Student: The site has an arginine on a target helix, right beside a glutamate and a turn away from a leucine. How does an 86-residue minibinder meet it?
The target is dihydroneopterin aldolase from Sphingomonas: MATAPSFLDSGPRGAAASRSVRDLYALATHVRVDDLRISARIGINPDERDRRQPLLVSVDLELAGKGPVGSLGQSVDYRRIAAEAEDLGSDHIELIETYALLLGERCLELGPVERVEIIVAKPEALPRGTASVRISLTRRERHDGQ
The binder starts as: SAERRAIILRILPGFGARSLFVVLIYRKVLAKAPDEDLAELLRLKKEARSGDKKSRKKARKKFKKLSDKLMSDEDRAALEEYYASQ

Predicted complex (target, then binder):
Amino acid sequence: MATAPSFLDSGPRGAAASRSVRDLYALATHVRVDDLRISARIGINPDERDRRQPLLVSVDLELAGKGPVGSLGQSVDYRRIAAEAEDLGSDHIELIETYALLLGERCLELGPVERVEIIVAKPEALPRGTASVRISLTRRERHDGQ
Amino acid sequence: SAERRAIILRILPGFGARSLFVVLIYRKVLAKAPDEDLAELLRLKKEARSGDKKSRKKARKKFKKLSDKLMSDEDRAALEEYYASQ
Repeated sequence: MATAPSFLDSGPRGAAASRSVRDLYALATHVRVDDLRISARIGINPDERDRRQPLLVSVDLELAGKGPVGSLGQSVDYRRIAAEAEDLGSDHIELIETYALLLGERCLELGPVERVEIIVAKPEALPRGTASVRISLTRRERHDGQ
Repeated sequence: SAERRAIILRILPGFGARSLFVVLIYRKVLAKAPDEDLAELLRLKKEARSGDKKSRKKARKKFKKLSDKLMSDEDRAALEEYYASQ
């Protein structure tokens, strides 16, 4: 069962050592949800307007902070990501590109997020393989509304 | 504000706002709306998704009436021109 010992001991000195992570490393922290299955109203065809179909949604949030996460307020609860994706899927949207954009904007507002990447796949769109789109949103500085 | 933006994002895409063009028009409309109207639109959207069929239909009618009231003549014309081109 046991493998090689951890490089970092977890004793009392280990807790103190974690304060210096930014001094030793360039740290980037991502919160991800992958292949979240959403029952969504999506598509431009008339027979798609009154029905739901599966989407596979993947979300990657790059946190704005560069230090270790010490509290949920410095991060994002991934259950909220899933809730936003589900909520958005209840509205009819023609293109998965639009769904991805709206979801990305919602995710940017869930916490201290610098950048979001959304992948939305429509697994039933092709007889073989999976059609998908990918979008990325990054916060811009010097926003006119401050 | 961040709070206003979060509310607007939860109202979008609205009802009948299905294409990106329509979503962008409603984004513009909601950006200028009074806070009380945004709160009411969000409340109505939640009602339109839950409850019995009668309550949902009523909520959708109220949502449309309020959103139409908030729409400028310019925005309304842009939507009419868009739908005419479909």

Tutor: That arginine, R106, hydrogen-bonds to the backbone of binder L9 and L12. Nearby, binder arginines and a lysine pair with the target's acids. All structures and outcomes here are computed, and none is confirmed by experiment.

Student: Round 1 is K45T. This lysine in binder helix 3 forms a salt bridge with target D91, though it lies near the like-charged R106.

Tutor: Predicted binding is far weaker, with no reliable docking. Threonine is short and neutral, so the lost bridge probably outweighs any relief from repulsion.

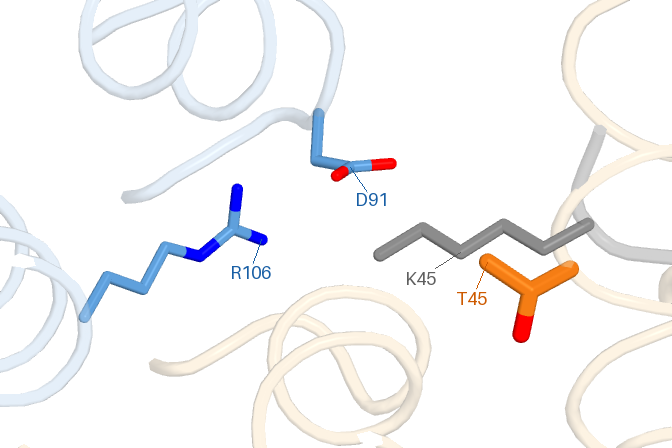
K45T near target D91 and R106, with the old side chain gray, the new one orange and target residues blue. Throughout, dashed lines are the polar contacts of just the one model drawn; the text counts only contacts that most of the models share.

Student: Round 2 is F15M+R18P+R49K. In the binder's loop, F15 has no steady partner and R18 bonds backbone to backbone with target E94. Binder R49, in helix 3, bridges target D87 and D91.

Tutor: The trio is expected to hurt. K49 keeps D91 and gains target S90 but loses D87, while proline, lacking an amide hydrogen, drops the E94 bond. Either loss could matter.

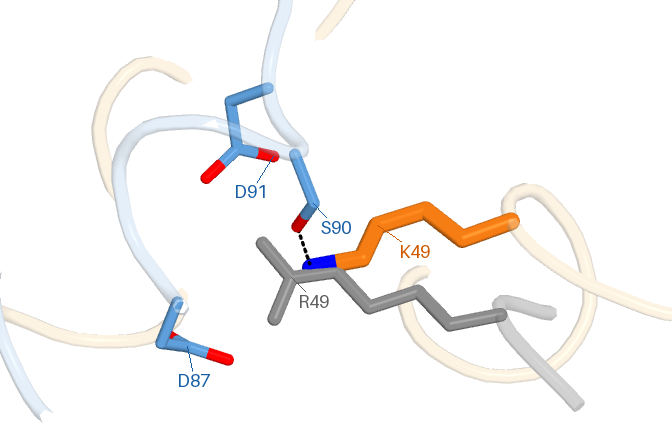
R49K with target D87, S90 and D91.

Student: Round 3 tries L20E in helix 2, where the leucine grazes target T98 and L101.

Tutor: It is predicted to weaken binding. Glutamate packs against L101, but the binder shifts, losing backbone bonds from its L12 to target R106 and its R18 to target E94. A charge may suit this greasy spot poorly.

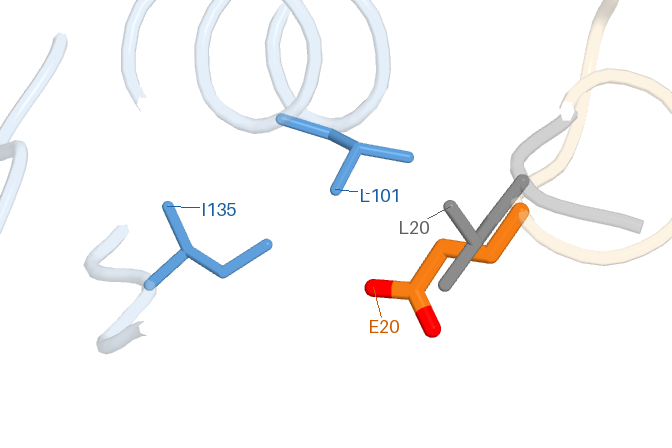
L20E near target L101 and I135, with the old binder laid onto the new pose.

Student: Round 4 is P34S, at a loop proline with no lasting target contact.

Tutor: Predicted binding is weaker. Serine finds no partner either, yet the pose moves and the same two bonds go. Local contacts don't explain it; perhaps proline steadies the fold.

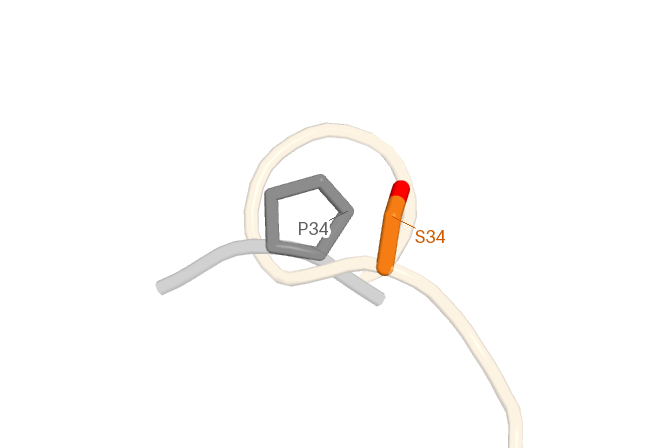
P34S, with no target residue close enough to draw.

Student: Round 5 is P13S+L20N+K45I. Loop residue P13 rests on target D91, I93 and L102, L20 skims T98 and L101, and K45 bridges D91.

Tutor: These are expected to hurt badly, and no credible pose emerges. Two nonpolar side chains turn polar and a salt bridge is removed, so the blame can't be divided.

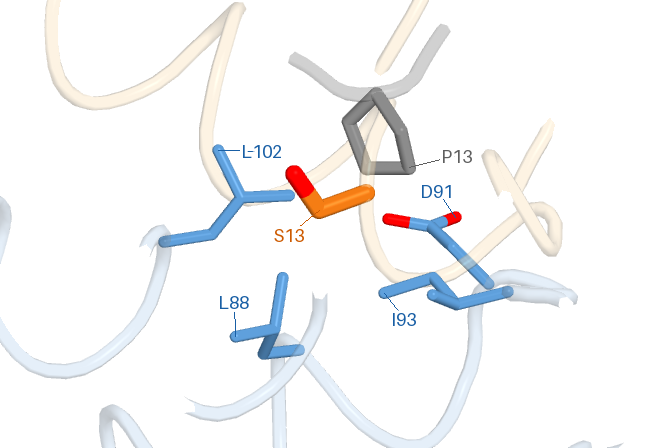
P13S laid onto the earlier pose, with target L88, D91, I93 and L102.

Student: Round 6 is L12M+R18G+D75A. Loop residues 12 and 18 make backbone bonds to target R106 and E94, while D75 in helix 5 has no steady contact.

Tutor: Predicted binding is stronger, and this becomes the running best. Both bonds survive, as neither needs the old side chain. Binder R5 gains a bridge to target E105, L20 settles against target L101, and G16's backbone bonds to the target's own R49. Glycine may let the loop fit better, but no mutation is isolated.

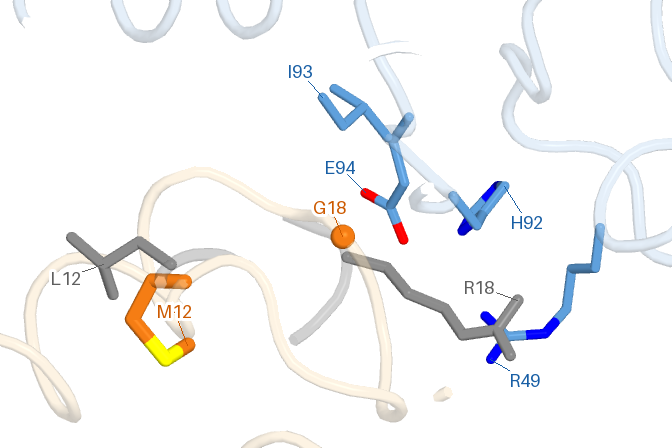
R18G and L12M with target R49, H92, I93 and E94.

Student: Round 7 is R10V, in helix 1. The arginine bridges target E84.

Tutor: That is predicted to weaken binding sharply, leaving no trustworthy pose. Valine probably cannot replace the charge pair and is too short to pack instead.

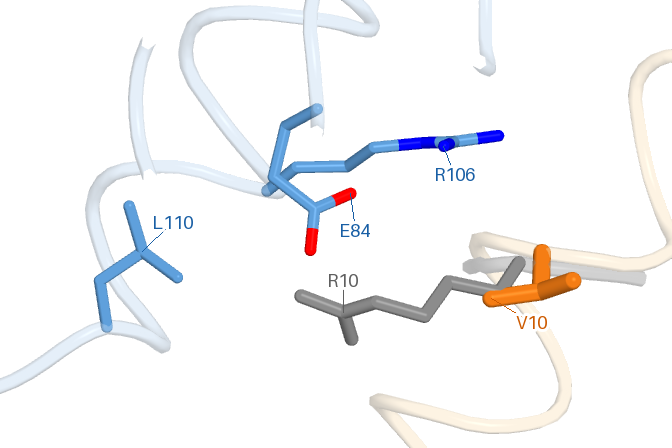
R10V with target E84, R106 and L110.

Student: Round 8 is A17E+R27K+R49M. Loop residue A17 brushes target R49 and E94, R27 in helix 2 bridges target E105, and binder R49 bridges D87 and D91.

Tutor: Predicted binding comes out weaker. K27 keeps its bridge, E17 has no steady partner, and M49 only packs against target S90. Binder P13 also loses some packing. The two missing bridges are plausible culprits.

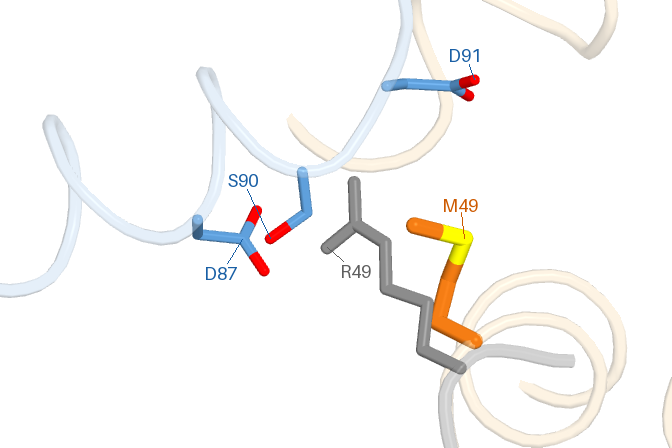
R49M with target D87, S90 and D91.

Student: Round 9 is R5Y+S19G+Y82F. R5 in helix 1 bridges target E105 and E109; S19 in the loop and Y82 in helix 5 just reach target E94.

Tutor: The set is expected to hurt. Y5 lies against E109 without either bridge, and binder L9 and M12 lose their bonds to target R106. Those losses may outweigh new contacts from binder R10 and G16.

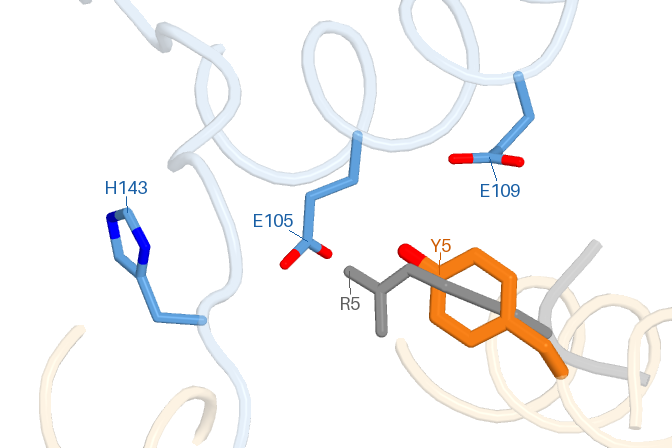
R5Y with target E105, E109 and H143.

Student: Round 10 is A2L, at the start of helix 1, where alanine grazes target E109.

Tutor: Predicted binding is about the same, so the running best stands. Leucine also only grazes E109, suggesting this position is peripheral.

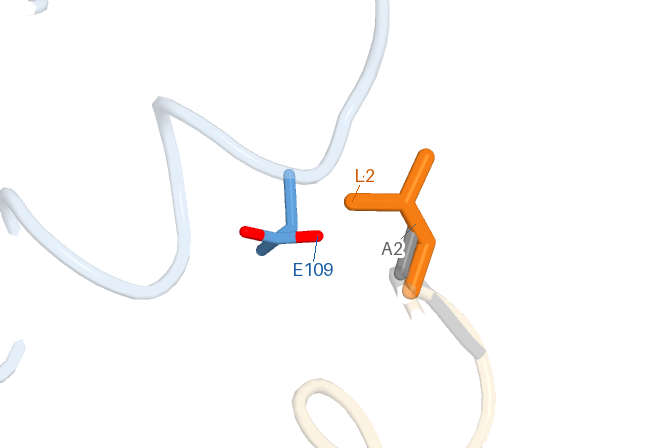
A2L beside target E109.

Student: Round 11 is R10F, replacing the arginine that pairs with target E84.

Tutor: Predicted binding is much weaker, with no dependable pose. On its own, a ring apparently cannot make up for the bridge.

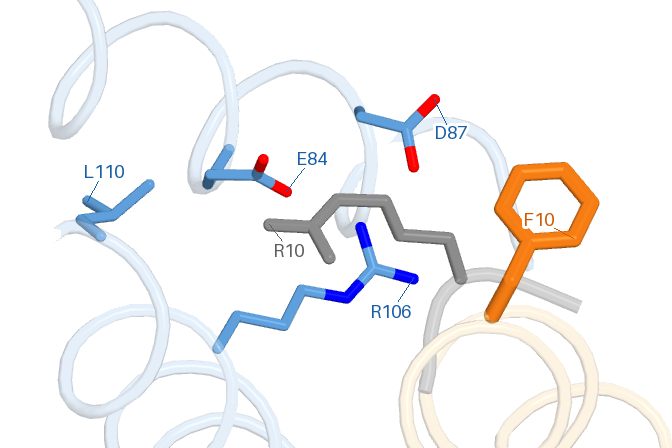
R10F with target E84, D87, R106 and L110.

Student: Round 12 is R10F+A17Q+G18Y. R10 bridges E84, A17 skims target R49 and E94, and G18 bonds to E94's backbone.

Tutor: Predicted binding is essentially unchanged, and the running best stays. F10 packs against target E84, R106, E109 and L110. Q17 meets target H92, while Y18 packs on D91 and makes backbone bonds with H92 and E94. Since R10F alone is so costly, the two loop mutations seem to compensate.

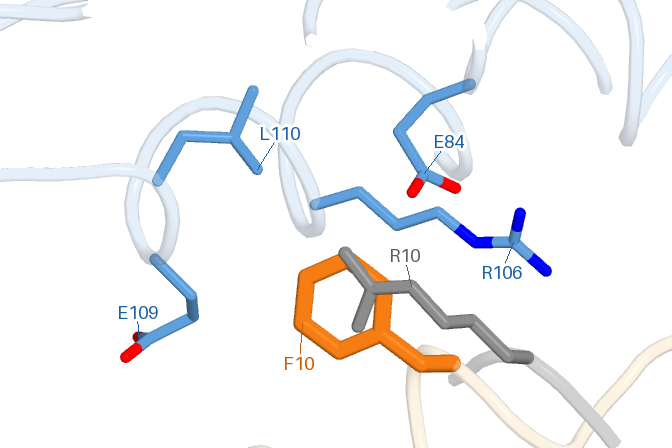
R10F with target E84, R106, E109 and L110.

Student: Round 13 is L9Q in helix 1. The leucine lies against target E105 and R106, and its backbone bonds to R106.

Tutor: It is predicted to weaken binding. Glutamine keeps R106 but stops packing on E105, and binder R5 loses its bridge there. Leucine probably fits better against the carbon stems of these charged residues.

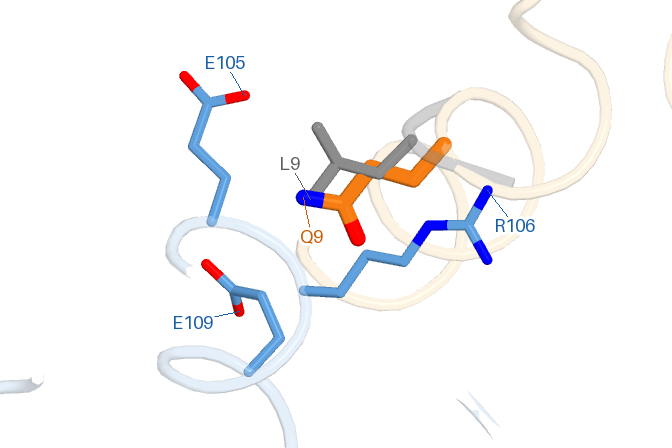
L9Q with target E105, R106 and E109.

Student: Round 14 is P13R. In the running best, this proline nestles among target L88, D91, I93 and L102.

Tutor: Expect it to hurt severely: the model cannot place the binder with confidence. Despite nearby acids, a long charged chain likely fits this mostly nonpolar patch badly.

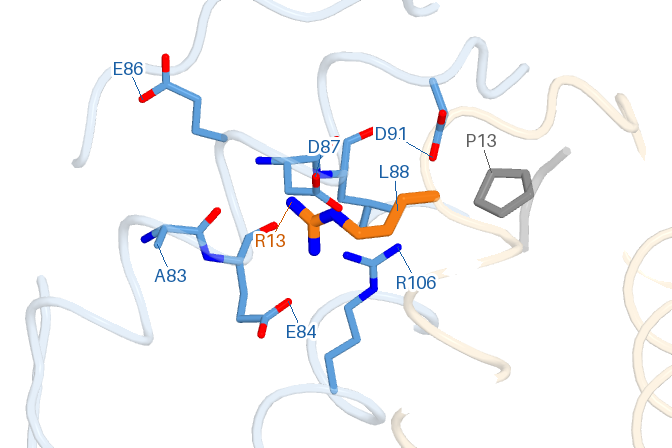
P13R laid onto the earlier pose, with target residues including D87, L88, D91 and R106.

Student: Round 15 is A17V, at the loop alanine that lightly contacts target R49 and E94.

Tutor: Predicted binding is far weaker, with no convincing pose. Such light contacts don't explain that. Glutamine is tolerated in round 12, so valine's branching near the backbone may matter more than size.

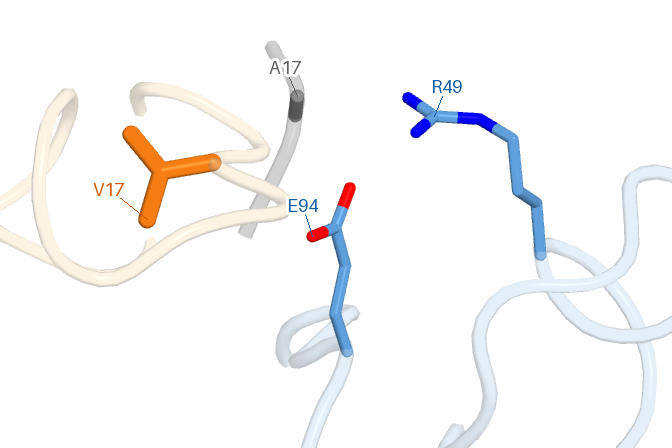
A17V laid onto the earlier pose, with target R49 and E94.

Student: Round 16 is L9Y+S19M+L20T. L9 packs against target E105 and R106, S19 brushes E94, and L20 sits on T98 and L101.

Tutor: Together they are predicted to weaken binding greatly, and no reliable complex forms. Tyrosine may crowd its site and threonine cover less surface, but the effects can't be separated.

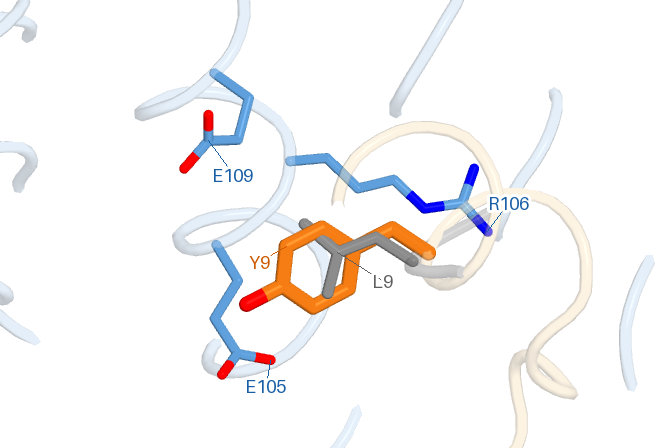
L9Y laid onto the earlier pose, with target E105, R106 and E109.

Student: Round 17 is G16H. This loop glycine's backbone bonds to target R49.

Tutor: It is expected to help, and becomes the running best. Histidine has no steady target contact, but binder G14 gains a backbone bond to target D91. The benefit may be indirect, through the loop's shape.

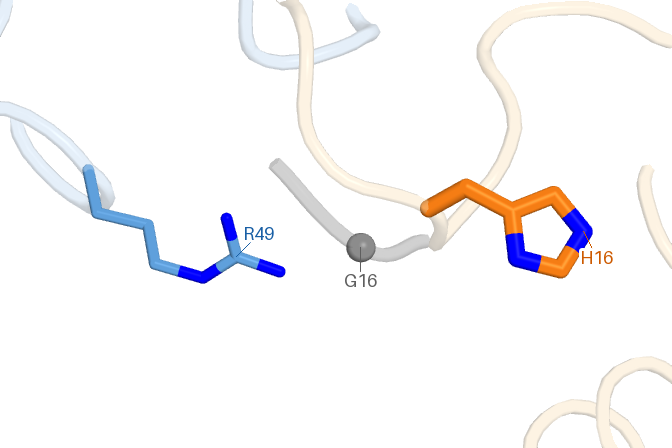
G16H near target R49.

Student: Which design is best overall?

Tutor: The one carrying L12M+R18G+D75A and G16H. Its interface is modelled confidently, and its predicted binding is far stronger than the start's.
Its sequence is: SAERRAIILRIMPGFHAGSLFVVLIYRKVLAKAPDEDLAELLRLKKEARSGDKKSRKKARKKFKKLSDKLMSDEARAALEEYYASQ

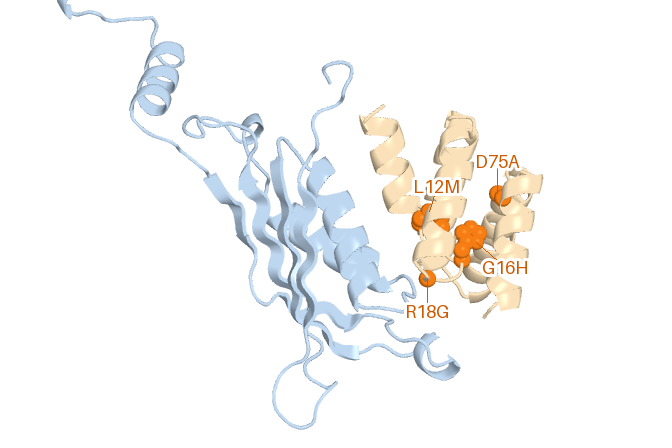
The final complex, with the target pale blue, the binder pale orange and side chains that differ from the start as orange spheres.

Student: So what does this target want?

Tutor: The predictions favor positive side chains facing its acids: binder R5 and R27 at E105, R5 also at E109, R10 at E84, K45 at D91, and R49 at D87 and D91. They favor nonpolar packing between these, with binder L9 on E105 and R106, P13 on I93 and L102, L20 on T98 and L101, and V23 on L102. The binder's loop should offer backbone bonds from positions 12, 14 and 18 to target R106, D91 and E94.

They disfavor removing the charge at binder 10 or 45 without compensation, polar or charged replacements at 9, 13 and 20, valine at 17, and serine in place of P34, even though that proline lies away from the target.